# Mutating a minibinder against a TusA family sulfurtransferase

The target is a sulfurtransferase TusA family protein from Hyphomicrobiales.

Target sequence: MMDEAEATRGADADRFLDARGIACPLPVLKARKHLAGMAPGERLRVEATDPMAAIDLPHLCQEDGHLLVRQERFEEAGRTILRFVIERGTRVAQSD

Starting binder: QPSYEEALESAIRKNGGSEIFLKKLYKKDPKKAKEILRTLFEMSEGNPEIEAFAYYLRYELEN

The structures and binding outcomes here are all predictions, with no measurements behind them.

1. Should M43I/I50L/L57D be avoided? Prediction: yes, binding drops sharply. In the parent, here the starting binder, Met43 rests against target Pro51, Thr80 and Leu82, and Ile50 against target Pro51 and Met52. The variant has no reliable bound model. The shorter, branched Ile43 may fit poorly, or the charged Asp57 may unsettle the binder's third helix.

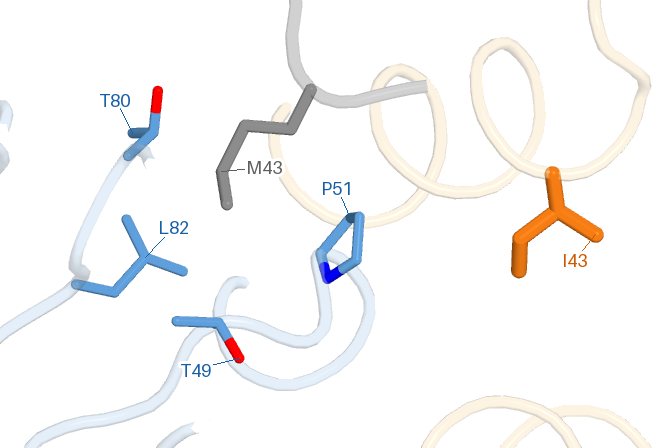
M43I overlaid on the parent's pose near target Thr49, Pro51, Thr80 and Leu82, with the old side chain gray, the new one orange and target residues blue. Here and below, any dashes link polar atoms that lie close in one sampled model; the description keeps to bonds found in a majority of the models.

2. Should G17I/S18N/E42M/F53Y bind worse than the parent? Prediction: yes, far worse. The parent's Ser18 hydrogen-bonds to target Asp56, its Glu42 forms a salt bridge with target Arg73, and its Phe53 lies against target Met52. Methionine cannot supply that charge pair, but the variant's placement is too uncertain to single out a cause.

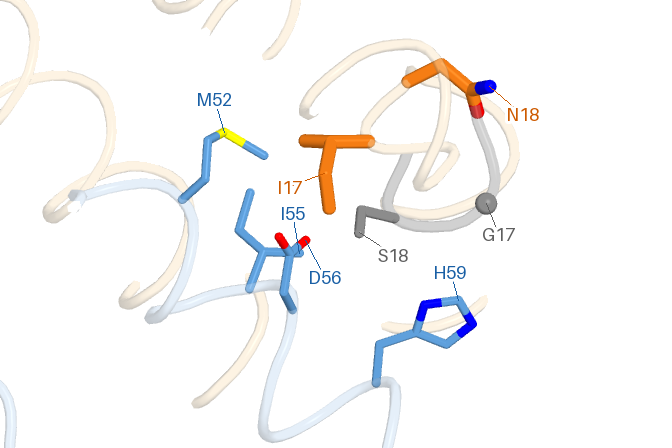
G17I/S18N overlaid on the parent's pose, with target Met52, Ile55, Asp56 and His59.

3. Would I12K/I36L disrupt binding? Prediction: no, it enhances binding. On the binder's second helix, Ile36 touches target Ala54 and Ile55, whereas Leu36 meets target Pro58. Leucine branches farther from the backbone, which may suit it to reaching that ring. Binder Ser18 loses its packing against target Ile55. Position 12 makes no lasting contact either way, though it could contribute indirectly. This variant becomes the parent.

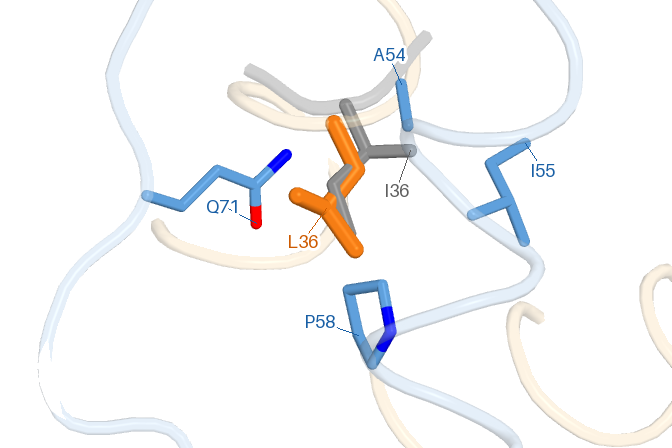
I36L with target Ala54, Ile55, Pro58 and Gln71.

4. How would N15Y/K32R/N47Y change the interaction? Prediction: it would strengthen it. Binder Tyr15 keeps asparagine's contact with target Met52 and adds target Cys24. Arg32 hydrogen-bonds to target Gln71, which lysine only grazes, and Tyr47 brings a binder loop against target Pro51. Elsewhere, binder Leu40 gains target Ile55, while Glu42 packs less against target Arg73. The rings plausibly help by covering nonpolar surface. All three mutations carry forward.

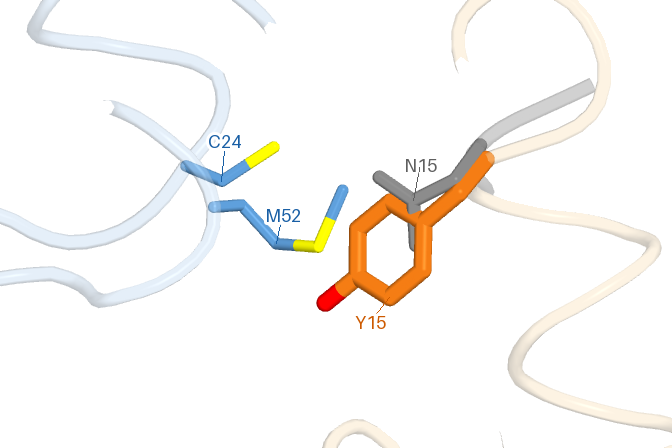
N15Y with target Cys24 and Met52.

5. What is the effect of Y15H/F21M/M43N? Prediction: very unfavourable, and no dependable complex emerges. Phe21, on the binder's first helix, spans target Ile55, Pro58, His59 and Gln62. Methionine lacks its broad, flat face, while polar Asn43 is probably a poor substitute for Met43 against target Pro51 and Leu82.

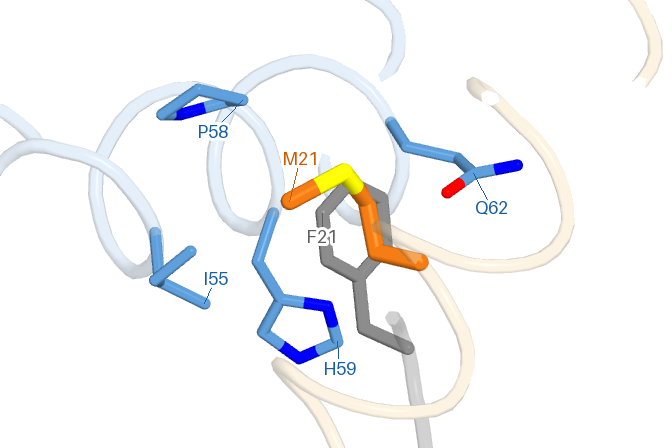
F21M with target Ile55, Pro58, His59 and Gln62.

6. Does Y15W/R32T/M43T/Y47W help or hurt? Prediction: it hurts badly. Both binder tryptophans keep the tyrosines' partners, and Glu42 regains packing against target Arg73. However, Thr32 loses the hydrogen bond to target Gln71, and Thr43 keeps target Pro51 and Thr80 but gives up Thr49 and Leu82. Lost reach is a plausible explanation.

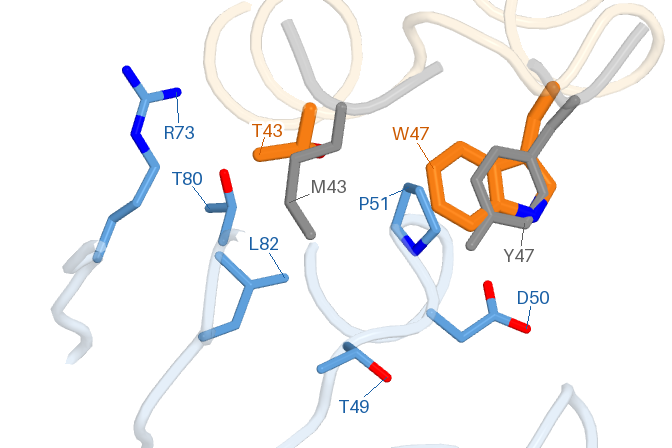
M43T/Y47W with target Thr49, Pro51, Thr80 and Leu82.

7. Should Y15I/L36A/L40K/E42R be avoided? Prediction: yes, binding falls steeply, leaving no convincing pose. Binder Leu40 sits on target Pro51, Met52 and Ile55, a greasy patch where lysine's charge would probably be costly. Arg42 also puts a positive charge where the parent pairs with target Arg73, and Ala36 shortens the side chain facing target Pro58.

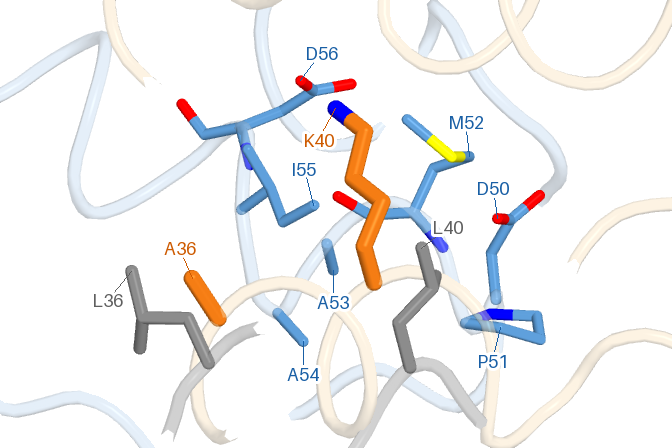
L40K/L36A overlaid on the parent's pose near target Pro51, Met52, Ala54 and Ile55.

8. In deciding what to keep, should we expect Y15I/F21A/L40M/L57K to bind worse than the parent? Prediction: yes, much worse. The binder loses the Tyr15 ring over target Cys24 and Met52 and the Phe21 ring over the target helix around Pro58. That lost surface may explain why it cannot be placed reliably.

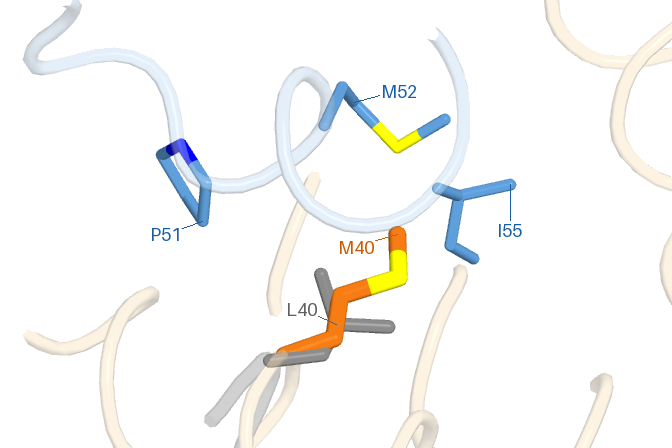
L40M with target Pro51, Met52 and Ile55.

9. Would G17H/F21L/M43Y disrupt binding? Prediction: yes, severely. Binder Gly17 only brushes target His59, so histidine may crowd that spot, and rigid Tyr43 may not fit where flexible methionine meets target Thr80 and Leu82. Leu21 also removes a ring. Without a trustworthy pose, these remain possibilities.

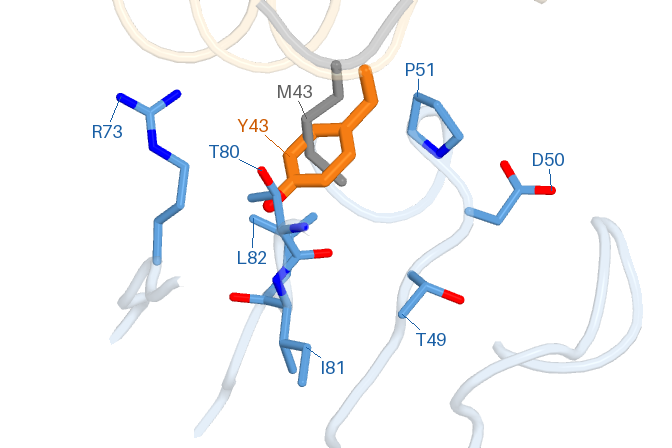
M43Y overlaid on the parent's pose near target Thr49, Pro51, Thr80 and Leu82.

10. How would K34R/Y47K change the interaction? Prediction: it likely wouldn't. Binder Lys47 still leans on target Pro51, perhaps using its carbon chain in place of the ring. Position 34 has no steady partner before or after, and binder Leu40 loses target Ile55 at little apparent cost. The parent stays.

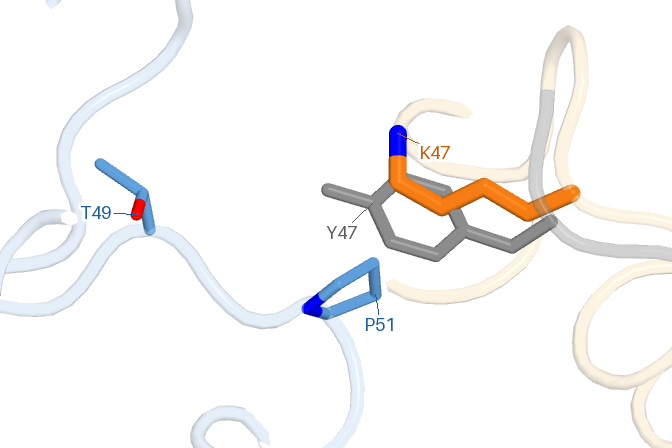
Y47K with target Thr49 and Pro51.

11. What does Y15I/F21S/T39S/Y47F do to binding? Prediction: binding suffers greatly, and the bound arrangement becomes uncertain. Small, polar serine is unlikely to replace binder Phe21 against target Ile55 and Pro58. The binder also loses the Tyr15 ring and trims Thr39, which rests on target Ala54.

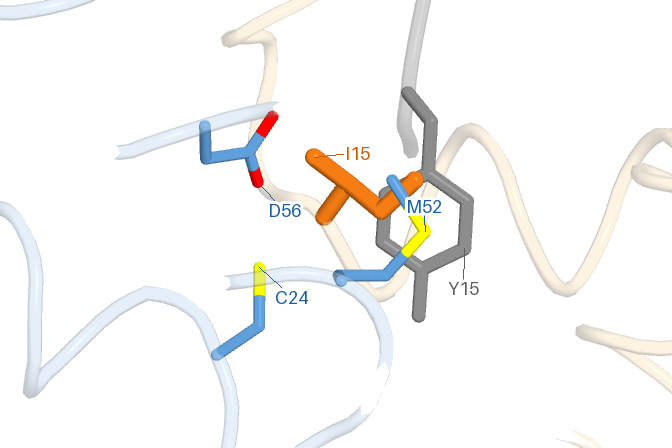
Y15I overlaid on the parent's pose, with target Cys24, Met52 and Asp56.

12. Does G17S/Y47D/L57R help or hurt? Prediction: it hurts a great deal, with no clear binding mode. Aspartate offers little nonpolar surface to replace binder Tyr47 on target Pro51. Binder Gly17 and Leu57 only skim target His59 and Ile55, respectively, so the contacts hardly explain so large a loss.

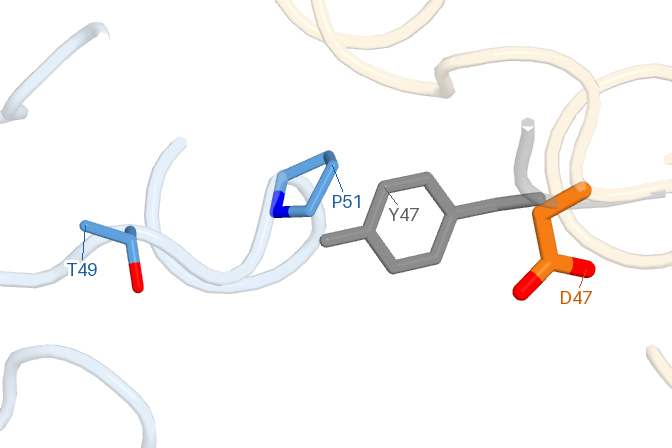
Y47D with target Thr49 and Pro51.

13. Should L40H/E42D/M43R be avoided? Prediction: yes, binding drops heavily, and no credible complex forms. Binder Leu40 and Met43 both cover target Pro51 and nearby nonpolar residues. Burying polar histidine and charged arginine there is probably expensive, whereas Asp42 at least retains the charge facing target Arg73.

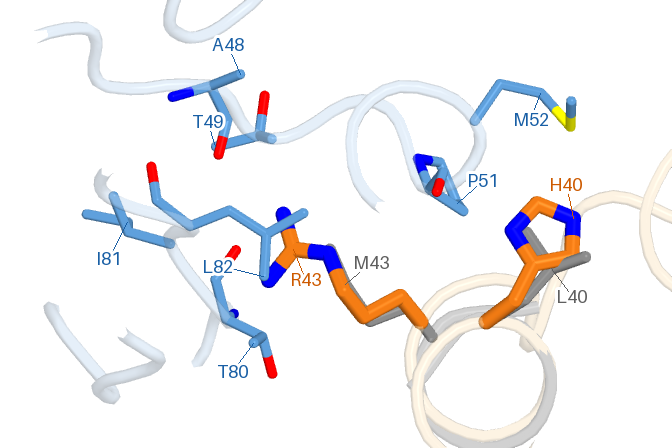
M43R/L40H overlaid on the parent's pose near target Pro51, Met52, Thr80 and Leu82.

14. Should L22Q/T39I/E42D/F53Y bind worse than the parent? Prediction: yes, far worse. Binder Ile39 may be too bulky where threonine meets target Ala54. Gln22 and Tyr53 add polar groups where the parent grazes target Ile55 and covers target Met52. The pose is unresolved, and so is the cause.

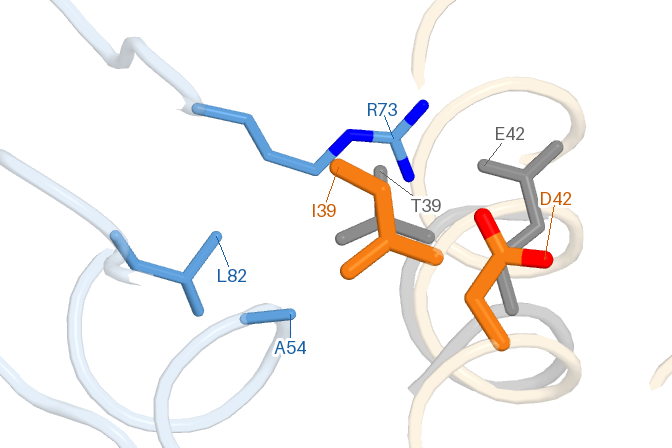
T39I/E42D overlaid on the parent's pose, with target Ala54, Arg73 and Leu82.

15. Would P30R/R32F/Y47N/N63Q disrupt binding? Prediction: no, binding looks undisturbed. Binder Phe32 trades the hydrogen bond to target Gln71 for packing against target Pro58. That may offset binder Asn47 letting go of target Pro51 and Leu40 losing target Ile55. Positions 30 and 63 make no lasting contact. The parent is kept.

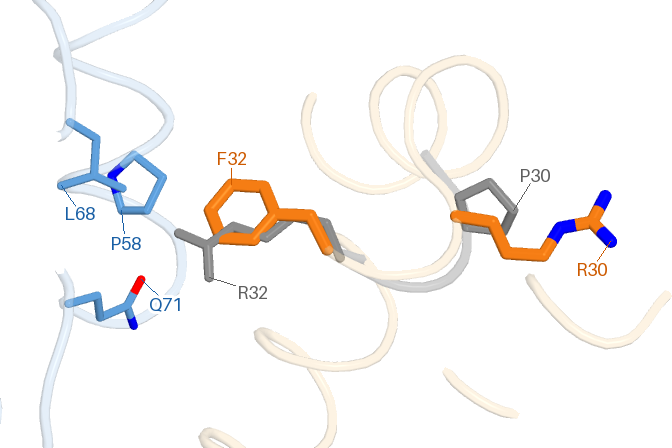
R32F/P30R with target Pro58, Leu68 and Gln71.

16. How would S10R/K34R/F41I/E42D change the interaction? Prediction: it would strengthen it. Binder Asp42 keeps glutamate's salt bridge to target Arg73 and also packs against it, suggesting that the shorter acid fits more snugly. The other three positions have no steady target contact before or after, but may act through the binder's fold or charge. This becomes the parent.

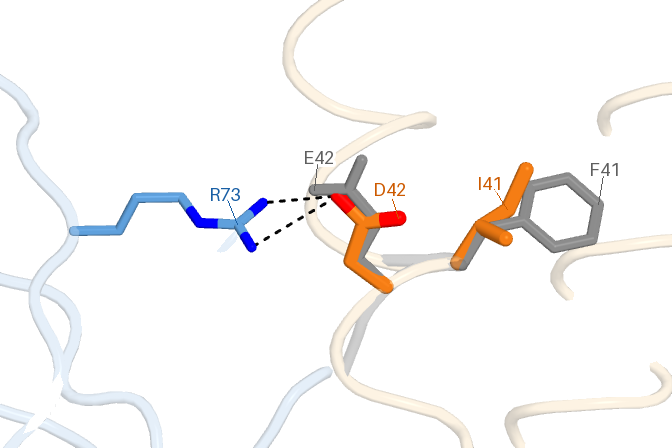
E42D/F41I with target Arg73.

17. What is the effect of R32G/I50W? Prediction: strongly unfavourable, with no well-defined pose. Tryptophan may overfill the space binder Ile50 occupies against target Pro51 and Met52. Gly32 removes the side chain bonded to target Gln71 and could loosen the binder's second helix.

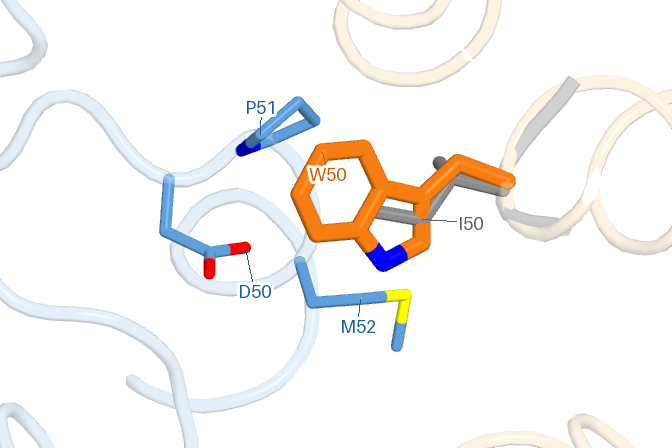
I50W with target Asp50, Pro51 and Met52.

18. Does F21Y/Y47N/I50L/R58F help or hurt? Prediction: it hurts. Binder Tyr21 and Leu50 keep their predecessors' partners, Phe58 stays off the interface, and Leu36 gains target Ile55. Asn47 loses target Pro51, but that also happens in the neutral variant 15, so the contacts leave this decline largely unexplained.

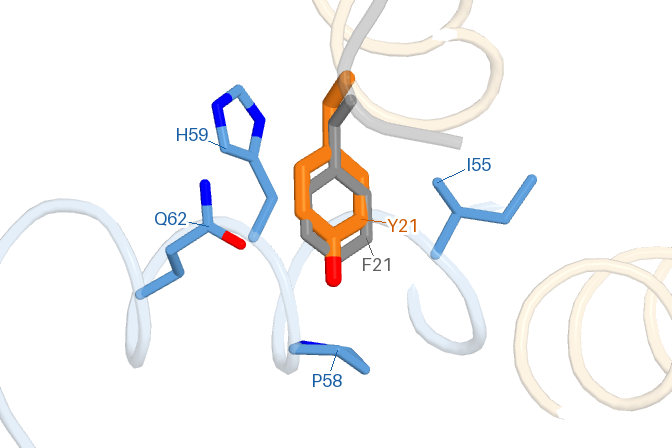
F21Y with target Ile55, Pro58, His59 and Gln62.

19. Should L22Y/R38F/Y47R be avoided? Prediction: yes, binding drops sharply. In this parent, Leu22 nestles against target Ile55, which Tyr22 scarcely touches. Binder position 38 grazes target Arg73 either way, and Arg47 keeps the contact with target Pro51. Poorer packing at position 22 may contribute, though the contact change is small for such a loss.

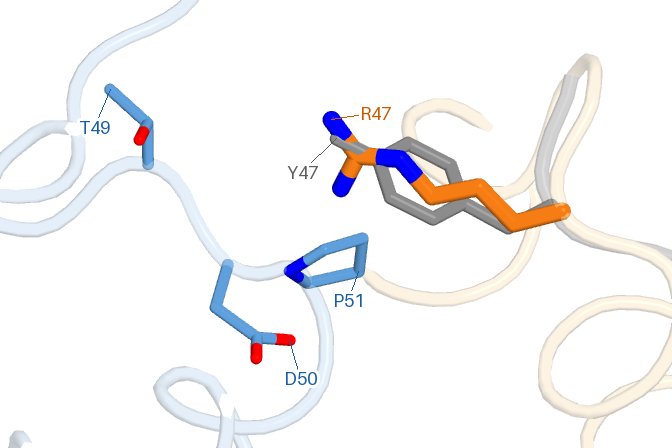
Y47R with target Thr49, Asp50 and Pro51.

The best design is variant 16, which accumulates S10R/I12K/N15Y/K32R/K34R/I36L/F41I/E42D/N47Y. It has a confidently modelled interface and is predicted to bind far better than the starting binder.

Final sequence: QPSYEEALERAKRKYGGSEIFLKKLYKKDPKRARELLRTLIDMSEGYPEIEAFAYYLRYELEN

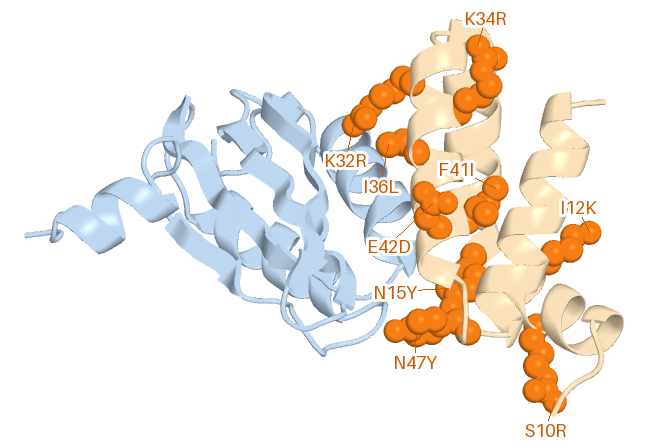
The final complex, with the target pale blue, the binder pale orange and side chains that differ from the start as orange spheres.

What does this target want? The predictions favour nonpolar cover for target Pro51 and Met52, supplied by binder Leu40, Met43, Ile50 and Phe53, with the long, flexible Met43 also reaching target Thr49, Thr80 and Leu82. Along the target helix from Ala54 to Gln62, they favour the binder's aromatic Phe21 alongside Leu22, Leu36 and Thr39. Binder Tyr15 extends the cover to target Cys24.

The favoured polar contacts are an acid at binder position 42 for target Arg73 and binder Ser18 for target Asp56. Binder positions 32 and 47 look more forgiving: Arg32 and Tyr47 are retained, but Phe32, Lys47 and Asn47 each appear in a variant predicted to be neutral.

The predictions argue against putting polar or charged residues at binder positions 40 and 43, removing the ring at 21, enlarging Gly17 or Ile50, and placing a charge at 57. Every variant combines mutations, so these preferences are inferences from the overall pattern.